# Design review of an antibody Fv against a cupin

The starting design was an antibody Fv whose heavy chain (HC) and light chain (LC) sat across several strands and adjoining loops of the target, a cupin. All structures and outcomes described here were predicted by computation, not measured.

Target: MHGTIDVSQAAAEELEKARTSPHGRSARALLHDGHLRHTLLAILDGEVLGDHLKPPAATLHVLSGTFVVRSDGPDLRLDAGQLAVLPGPRHDVTADGDSTGILTTLAD

Starting design: VH: QITLKESGPTLVKPTQTLTLTCTFSGFSLSIFGVGISWIRQPPGKALEWLALINGYGGVLNNPSLKSRLTVTKDTSKNQVVLTMTNMDPVDTATYYCARFDDFTAFDYWGQGTLVTVSS VL: DIQMTQSPSSLSTSVGDRVTITCRASQGIHKLLAWYQQKPGKAPKLLIYEASTLQSGVASRFSGSGSGTDFTFTISSLQPEDVATYFCQQKLRFPFTFGQGTKLEIK

Modelled complex:
């Protein structure tokens, strides 16, 4: 295995892609190893990724800003530096401030 | 080139179980944020979302029909299968499979298959 | 469930005319709304997502606007090939729901 990912640099790049996107959102695969997937997510202030299915195992680690994750249960607010299991079976995601994070999932 | 195609019976008797297969190509369900939905349209009526399945095996059925619907996938065949039990004449509709993208919407649709439920 | 109500139910107008169709959500959906075109006997085709963003390959005469509960779809200059039924769809919350459609015809 070669190469190390500079997560700070990747986050800055992805946030810039989100700024030039008409959607205010961007995501990119950082790496995958077997079933393990790491995805970098960037969402601009106030933008919403609408309701979608939670992967069977999924966590979100916030690098910058704040993500608000809404589901059938209580809202989950994650600030920079925080890590949590994402609620299911479905959720949406809103950014409070320009936000970046790492989504870790298990692919089947 | 992304394509989806529905296949299965076009005539079903009341109480029987409908099984429809969606065969797709040009993309993988393992792509982040991508799923396949079943959507139906009764003649002259609005589209009705039935179910969504993603590449991780997560499934969500429309609550109004959830006890009647089963959706499964066969990744090796690029297929998604809808099973709908206890068919009734009101279920007569064109059934579509469509690709769902978390970031856009239902961006690619199959041509649909008309399923008629009558004696 | 979020109900989507379209107006008008049908519309007959002339080639070159500006066409406006509205869609109202029963609750706020931010800008998470898509517009589809469905020609007779064909599957829906995605035209617009996120209320105002054109899908790749869609003609620039199609546009959308709105946020919250009220949305507008516009064809700036109607062409003969635009005869179809147009649907809105909310993408905020499962179950995803569609408007009843607006049938567009040429006089």

Numbering runs sequentially along each chain. HC Phe32 lay against target Ala27, Thr39 and Leu103, and HC Phe103 against target Arg25, Ala27 and Leu49. CDR-H2 gathered around target Leu53 and the nearby prolines. The LC reached target Pro22, His23, Glu47 and Val48, while its third CDR hydrogen-bonded to target Asp51 and Arg90.

## 1. HC tyrosine 56 to phenylalanine

Once HC tyrosine 56 was changed to phenylalanine, the binder was predicted to grip about as tightly as the starting design. This CDR-H2 ring still touched target Pro55, Thr105 and Ala107, but lost Pro56 and the hydrogen bond to Thr105. The hydroxyl therefore seemed to add little. The replacement was not kept.

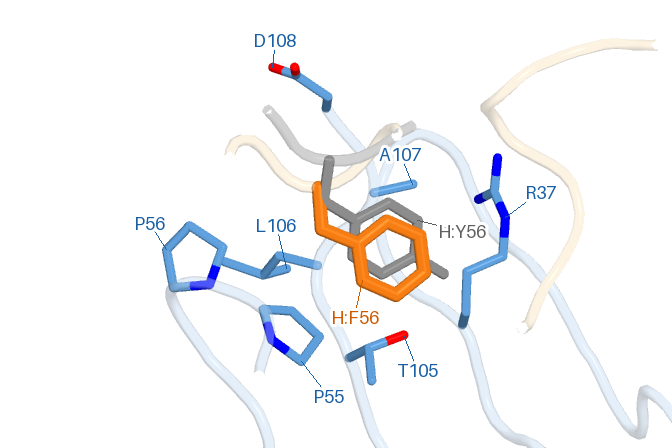
HC tyrosine 56 (gray) to phenylalanine (orange), with target residues in blue, including Pro55, Pro56, Thr105 and Ala107. These views use one predicted model apiece and draw its polar contacts as dashes; the text goes by what most predictions agree on, which may be fewer bonds.

## 2. HC isoleucine 53 to phenylalanine

For HC isoleucine 53 to phenylalanine, the computed binding verdict was neutral. The isoleucine, in CDR-H2, only grazed target Leu53, and the larger ring found no lasting contact. With apparently little at stake here, the starting design stayed in place.

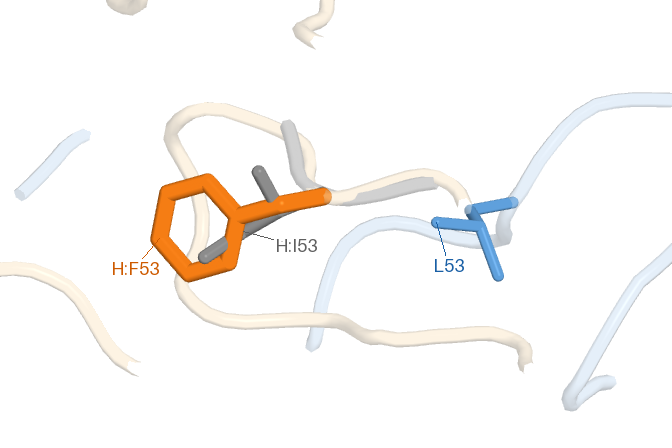
HC isoleucine 53 to phenylalanine, with target Leu53.

## 3. HC isoleucine 53 to valine

When HC isoleucine 53 to valine was modeled, the stability of the complex was essentially unaffected. Valine brushed target Leu53 as lightly as isoleucine had. Neither a larger nor a smaller hydrophobic side chain mattered, suggesting a marginal position, and isoleucine remained.

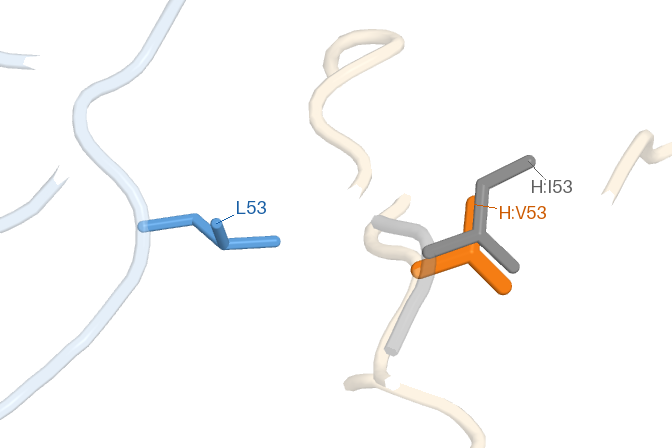
HC isoleucine 53 to valine, with target Leu53.

## 4. LC phenylalanine 94 to tryptophan

LC phenylalanine 94 to tryptophan seemed to hurt predicted binding. In CDR-L3, phenylalanine had rested against target Asp51, His52 and Arg90, with its backbone hydrogen-bonded to Asp51 and Arg90. The variant could not be placed reliably, so crowding by the larger ring was only a possible explanation. Phenylalanine was retained.

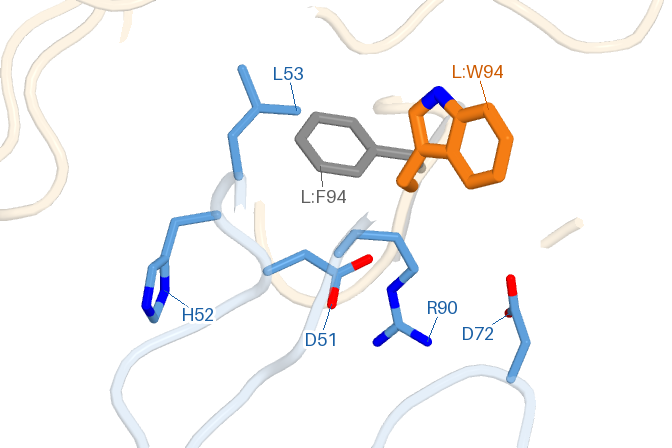
LC phenylalanine 94 to tryptophan, with target Asp51, His52, Leu53 and Arg90.

## 5. HC tyrosine 56 to leucine

With HC tyrosine 56 changed to leucine, affinity was expected to hold steady. Leucine kept target Pro55 and Ala107 but gave up Pro56 and Thr105, while LC Phe94 gained contact with target Leu53. Partial hydrophobic cover apparently sufficed here, even without a ring. Tyrosine stayed.

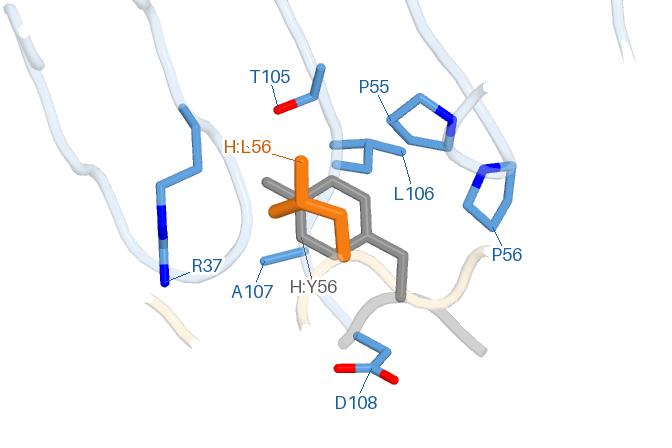
HC tyrosine 56 to leucine, with target Pro55, Pro56, Thr105 and Ala107.

## 6. LC tyrosine 49 to arginine

Predicted affinity following LC tyrosine 49 to arginine turned out about the same. The framework tyrosine had leaned on target His23 and hydrogen-bonded to it, whereas arginine scarcely reached it. HC Leu60 also lost its packing against target Leu53, as did HC Phe103 against target Arg25. The contacts did not explain why these losses cost so little. Arginine was not adopted.

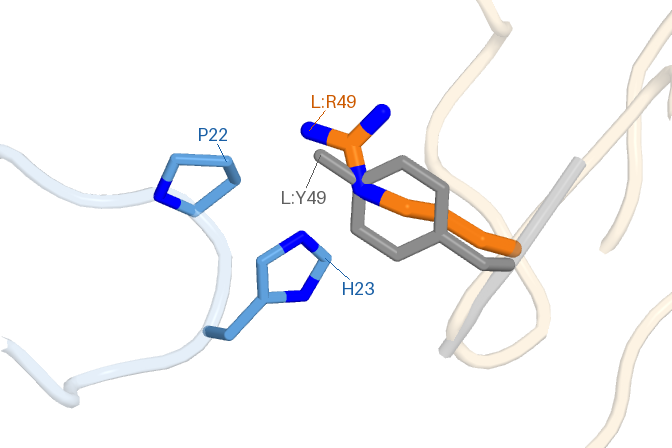
LC tyrosine 49 to arginine, with target Pro22 and His23.

## 7. LC arginine 93 to tyrosine

Once LC arginine 93 became tyrosine, the binder was predicted to grip more loosely than the best design so far. This CDR-L3 arginine had formed a salt bridge with target Asp92, which neutral tyrosine could not reproduce. That loss was a plausible cause, although the variant's modeled placement was too uncertain to confirm it. Arginine remained.

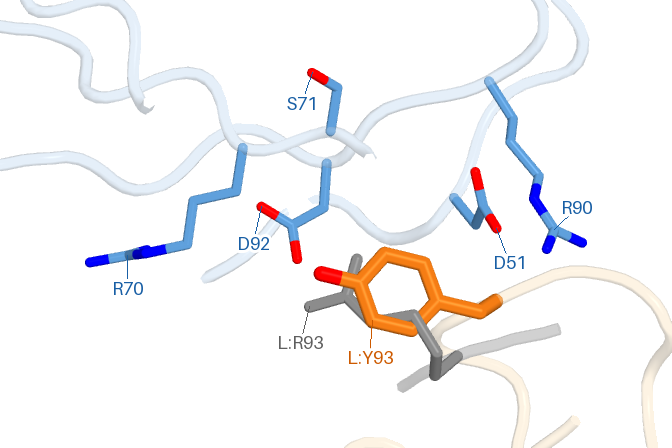
LC arginine 93 to tyrosine, with target Asp51, Arg90 and Asp92.

## 8. HC leucine 60 to isoleucine

The computed verdict on HC leucine 60 to isoleucine was neutral. Leucine, in CDR-H2, had touched target Leu53 and Arg90, and its differently branched isomer kept only Leu53. The Arg90 contact from this position looked dispensable, but the replacement offered no gain and was set aside.

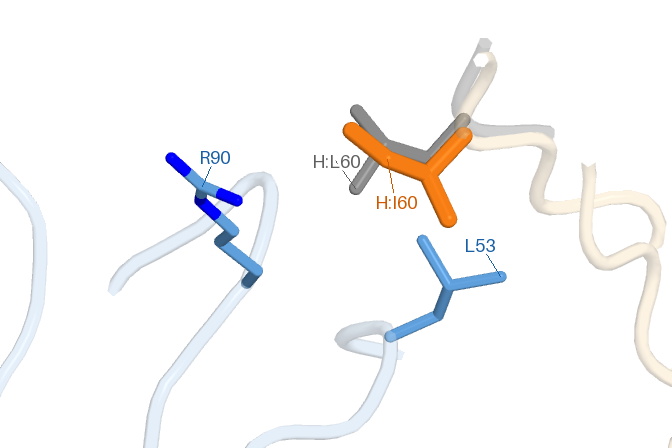
HC leucine 60 to isoleucine, with target Leu53 and Arg90.

## 9. HC glycine 58 to serine

When HC glycine 58 to serine was modeled, the complex was stabilized. Glycine had made only glancing contact with target Leu53. Serine settled against that residue and hydrogen-bonded to the backbone of target Lys54, although LC Tyr49 lost its hydrogen bond to target His23. A small hydroxyl side chain probably suited the gap between CDR-H2 and this target loop. The variant became the best design so far.

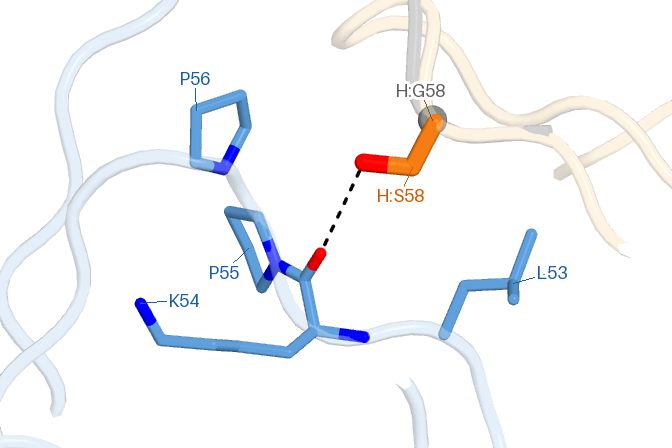
HC glycine 58 to serine, with target Leu53, Lys54, Pro55 and Pro56.

## 10. HC aspartate 102 to glutamine

Added to the design carrying HC Ser58, HC aspartate 102 to glutamine appeared to help predicted binding. The CDR-H3 aspartate had touched only target His52. Glutamine kept that contact, reached target Leu49 and hydrogen-bonded to the backbone of target Gly50. Its extra length and neutral amide, which can donate hydrogen bonds, likely made the difference. It was carried forward.

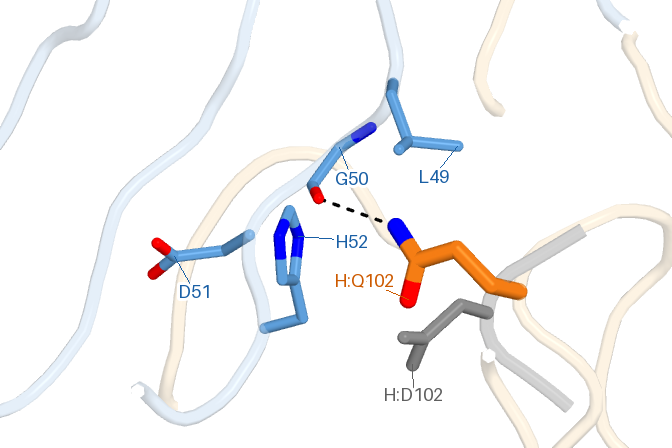
HC aspartate 102 to glutamine, with target Leu49, Gly50, Asp51 and His52.

## 11. HC glycine 57 to aspartate

With HC glycine 57 changed to aspartate, affinity was expected to fall sharply. The CDR-H2 glycine had skimmed target Asp108, while aspartate held no consistent contact. HC Gln102 traded its hydrogen bond to target Gly50 for one to His52, and HC Phe103 lost target Ser26. Repulsion from target Asp108 or strain in a loop suited to glycine may have contributed, but the contacts did not settle the cause. Glycine stayed.

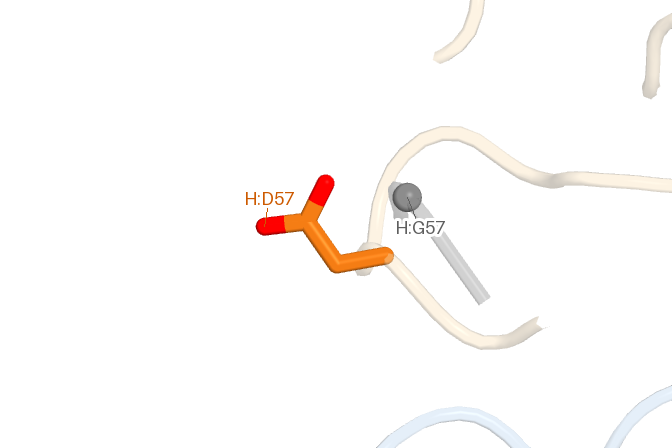
HC glycine 57 to aspartate, with no target residue near enough to be drawn.

## 12. HC serine 58 to leucine

Computed affinity following HC serine 58 to leucine came out far lower. Leucine touched target Pro55 but forfeited the Leu53 contact and the Lys54 backbone hydrogen bond. HC Phe32, Tyr56 and Leu60 also lost packing against target Thr39, Thr105 and Leu53, respectively. The site seemed to have room for serine, with greater bulk disturbing its surroundings. Serine was retained.

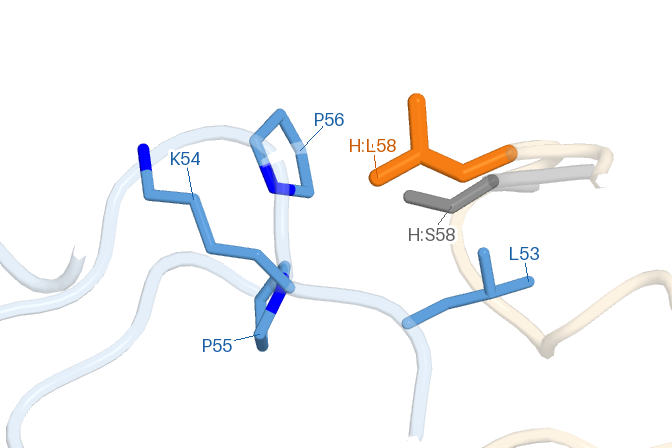
HC serine 58 to leucine, with target Leu53, Lys54, Pro55 and Pro56.

## 13. HC asparagine 54 to aspartate

Once HC asparagine 54 became aspartate, the modeled grip roughly matched that of the best design so far. Both residues lay against target Leu53, suggesting that shape mattered more than charge at this CDR-H2 position. Asparagine remained.

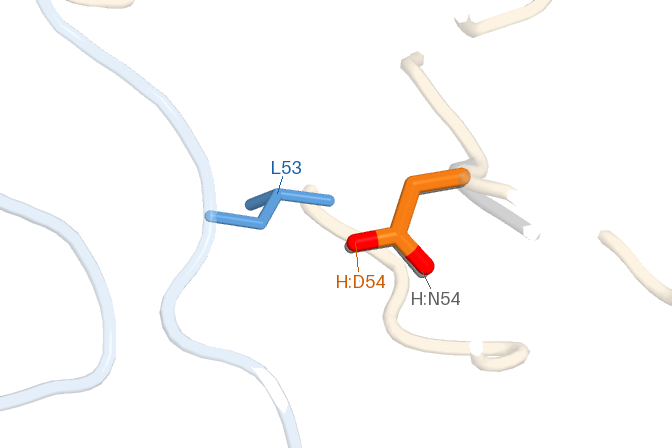
HC asparagine 54 to aspartate, with target Leu53.

## 14. LC lysine 91 to tyrosine

For LC lysine 91 to tyrosine, the predicted verdict was neutral. The replacement removed a CDR-L3 positive charge near target Arg25, but tyrosine only brushed target Gly50 and Asp51. HC Asn54 lost contact with target Leu53, and HC Phe103 with target Ala27, perhaps offsetting any relief from repulsion. Lysine stayed.

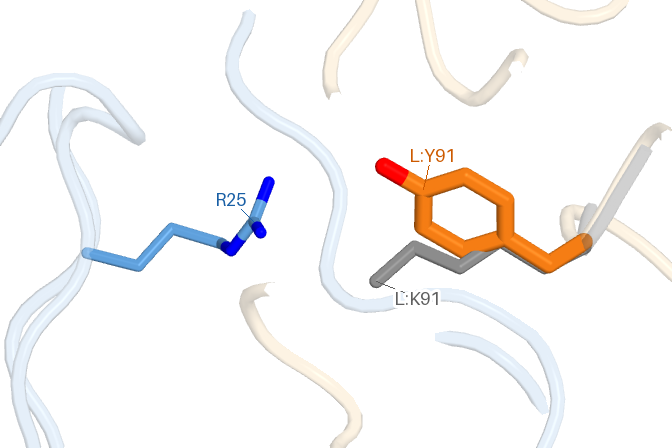
LC lysine 91 to tyrosine, with target Arg25.

## 15. LC glutamate 50 to tyrosine

When LC glutamate 50 to tyrosine was modeled, the complex was greatly stabilized. The CDR-L2 glutamate had touched target His23 and formed a salt bridge with Arg25. Tyrosine lay against both and hydrogen-bonded to target Glu47 and the backbone of Val48. Elsewhere, HC Gln102 gained a hydrogen bond to target His52, LC Leu32 reached target Gly50, and LC Lys91 no longer sat close to target Arg25. Ring packing and the new hydrogen bonds apparently outweighed the lost salt bridge, and the replacement was kept.

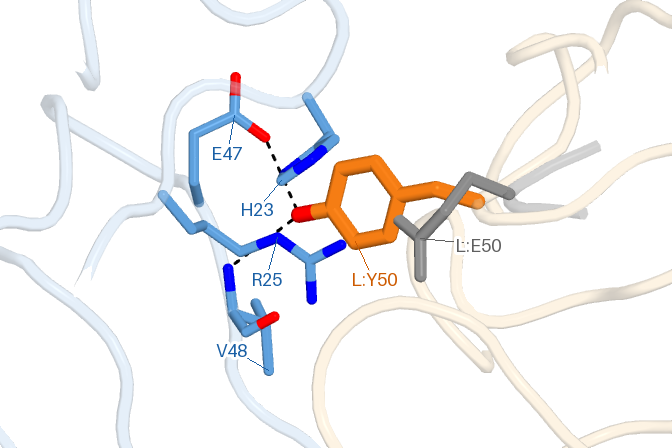
LC glutamate 50 to tyrosine, with target His23, Arg25, Glu47 and Val48.

## The resulting design

The best design overall combined HC glycine 58 to serine, HC aspartate 102 to glutamine and LC glutamate 50 to tyrosine. It was predicted to bind far better than the starting design, and its interface was modeled with confidence.

Final design: VH: QITLKESGPTLVKPTQTLTLTCTFSGFSLSIFGVGISWIRQPPGKALEWLALINGYGSVLNNPSLKSRLTVTKDTSKNQVVLTMTNMDPVDTATYYCARFDQFTAFDYWGQGTLVTVSS VL: DIQMTQSPSSLSTSVGDRVTITCRASQGIHKLLAWYQQKPGKAPKLLIYYASTLQSGVASRFSGSGSGTDFTFTISSLQPEDVATYFCQQKLRFPFTFGQGTKLEIK

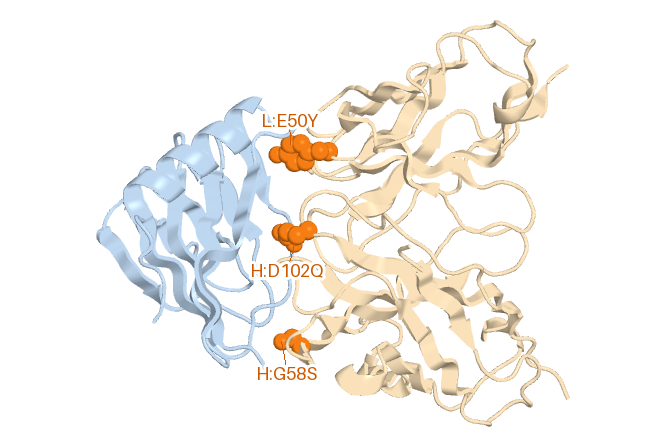
The whole final complex, with the target pale blue, the binder pale orange and side chains that differ from the start as orange spheres.

## What this target wanted from a binder

The predictions favored neutral side chains that both packed against the target and hydrogen-bonded to its backbone between Val48 and Lys54: a small serine at HC 58, a longer amide at HC 102 and a tyrosine at LC 50. They also favored keeping LC Phe94 against target His52 and Arg90, and positive LC Arg93 opposite target Asp92. HC Phe32 and Phe103 supplied aromatic packing on the target's strands, while HC Lys73 and LC Lys31 paired with target Asp108 and Glu47, though these positions were never varied.

The replacements tried at HC 53, 54, 56 and 60 and at LC 49 and 91 made little computed difference. The predictions argued most strongly against leucine's bulk at HC 58 and aspartate in place of HC Gly57. They also disfavored tryptophan at LC 94 and tyrosine at LC 93, for less certain structural reasons.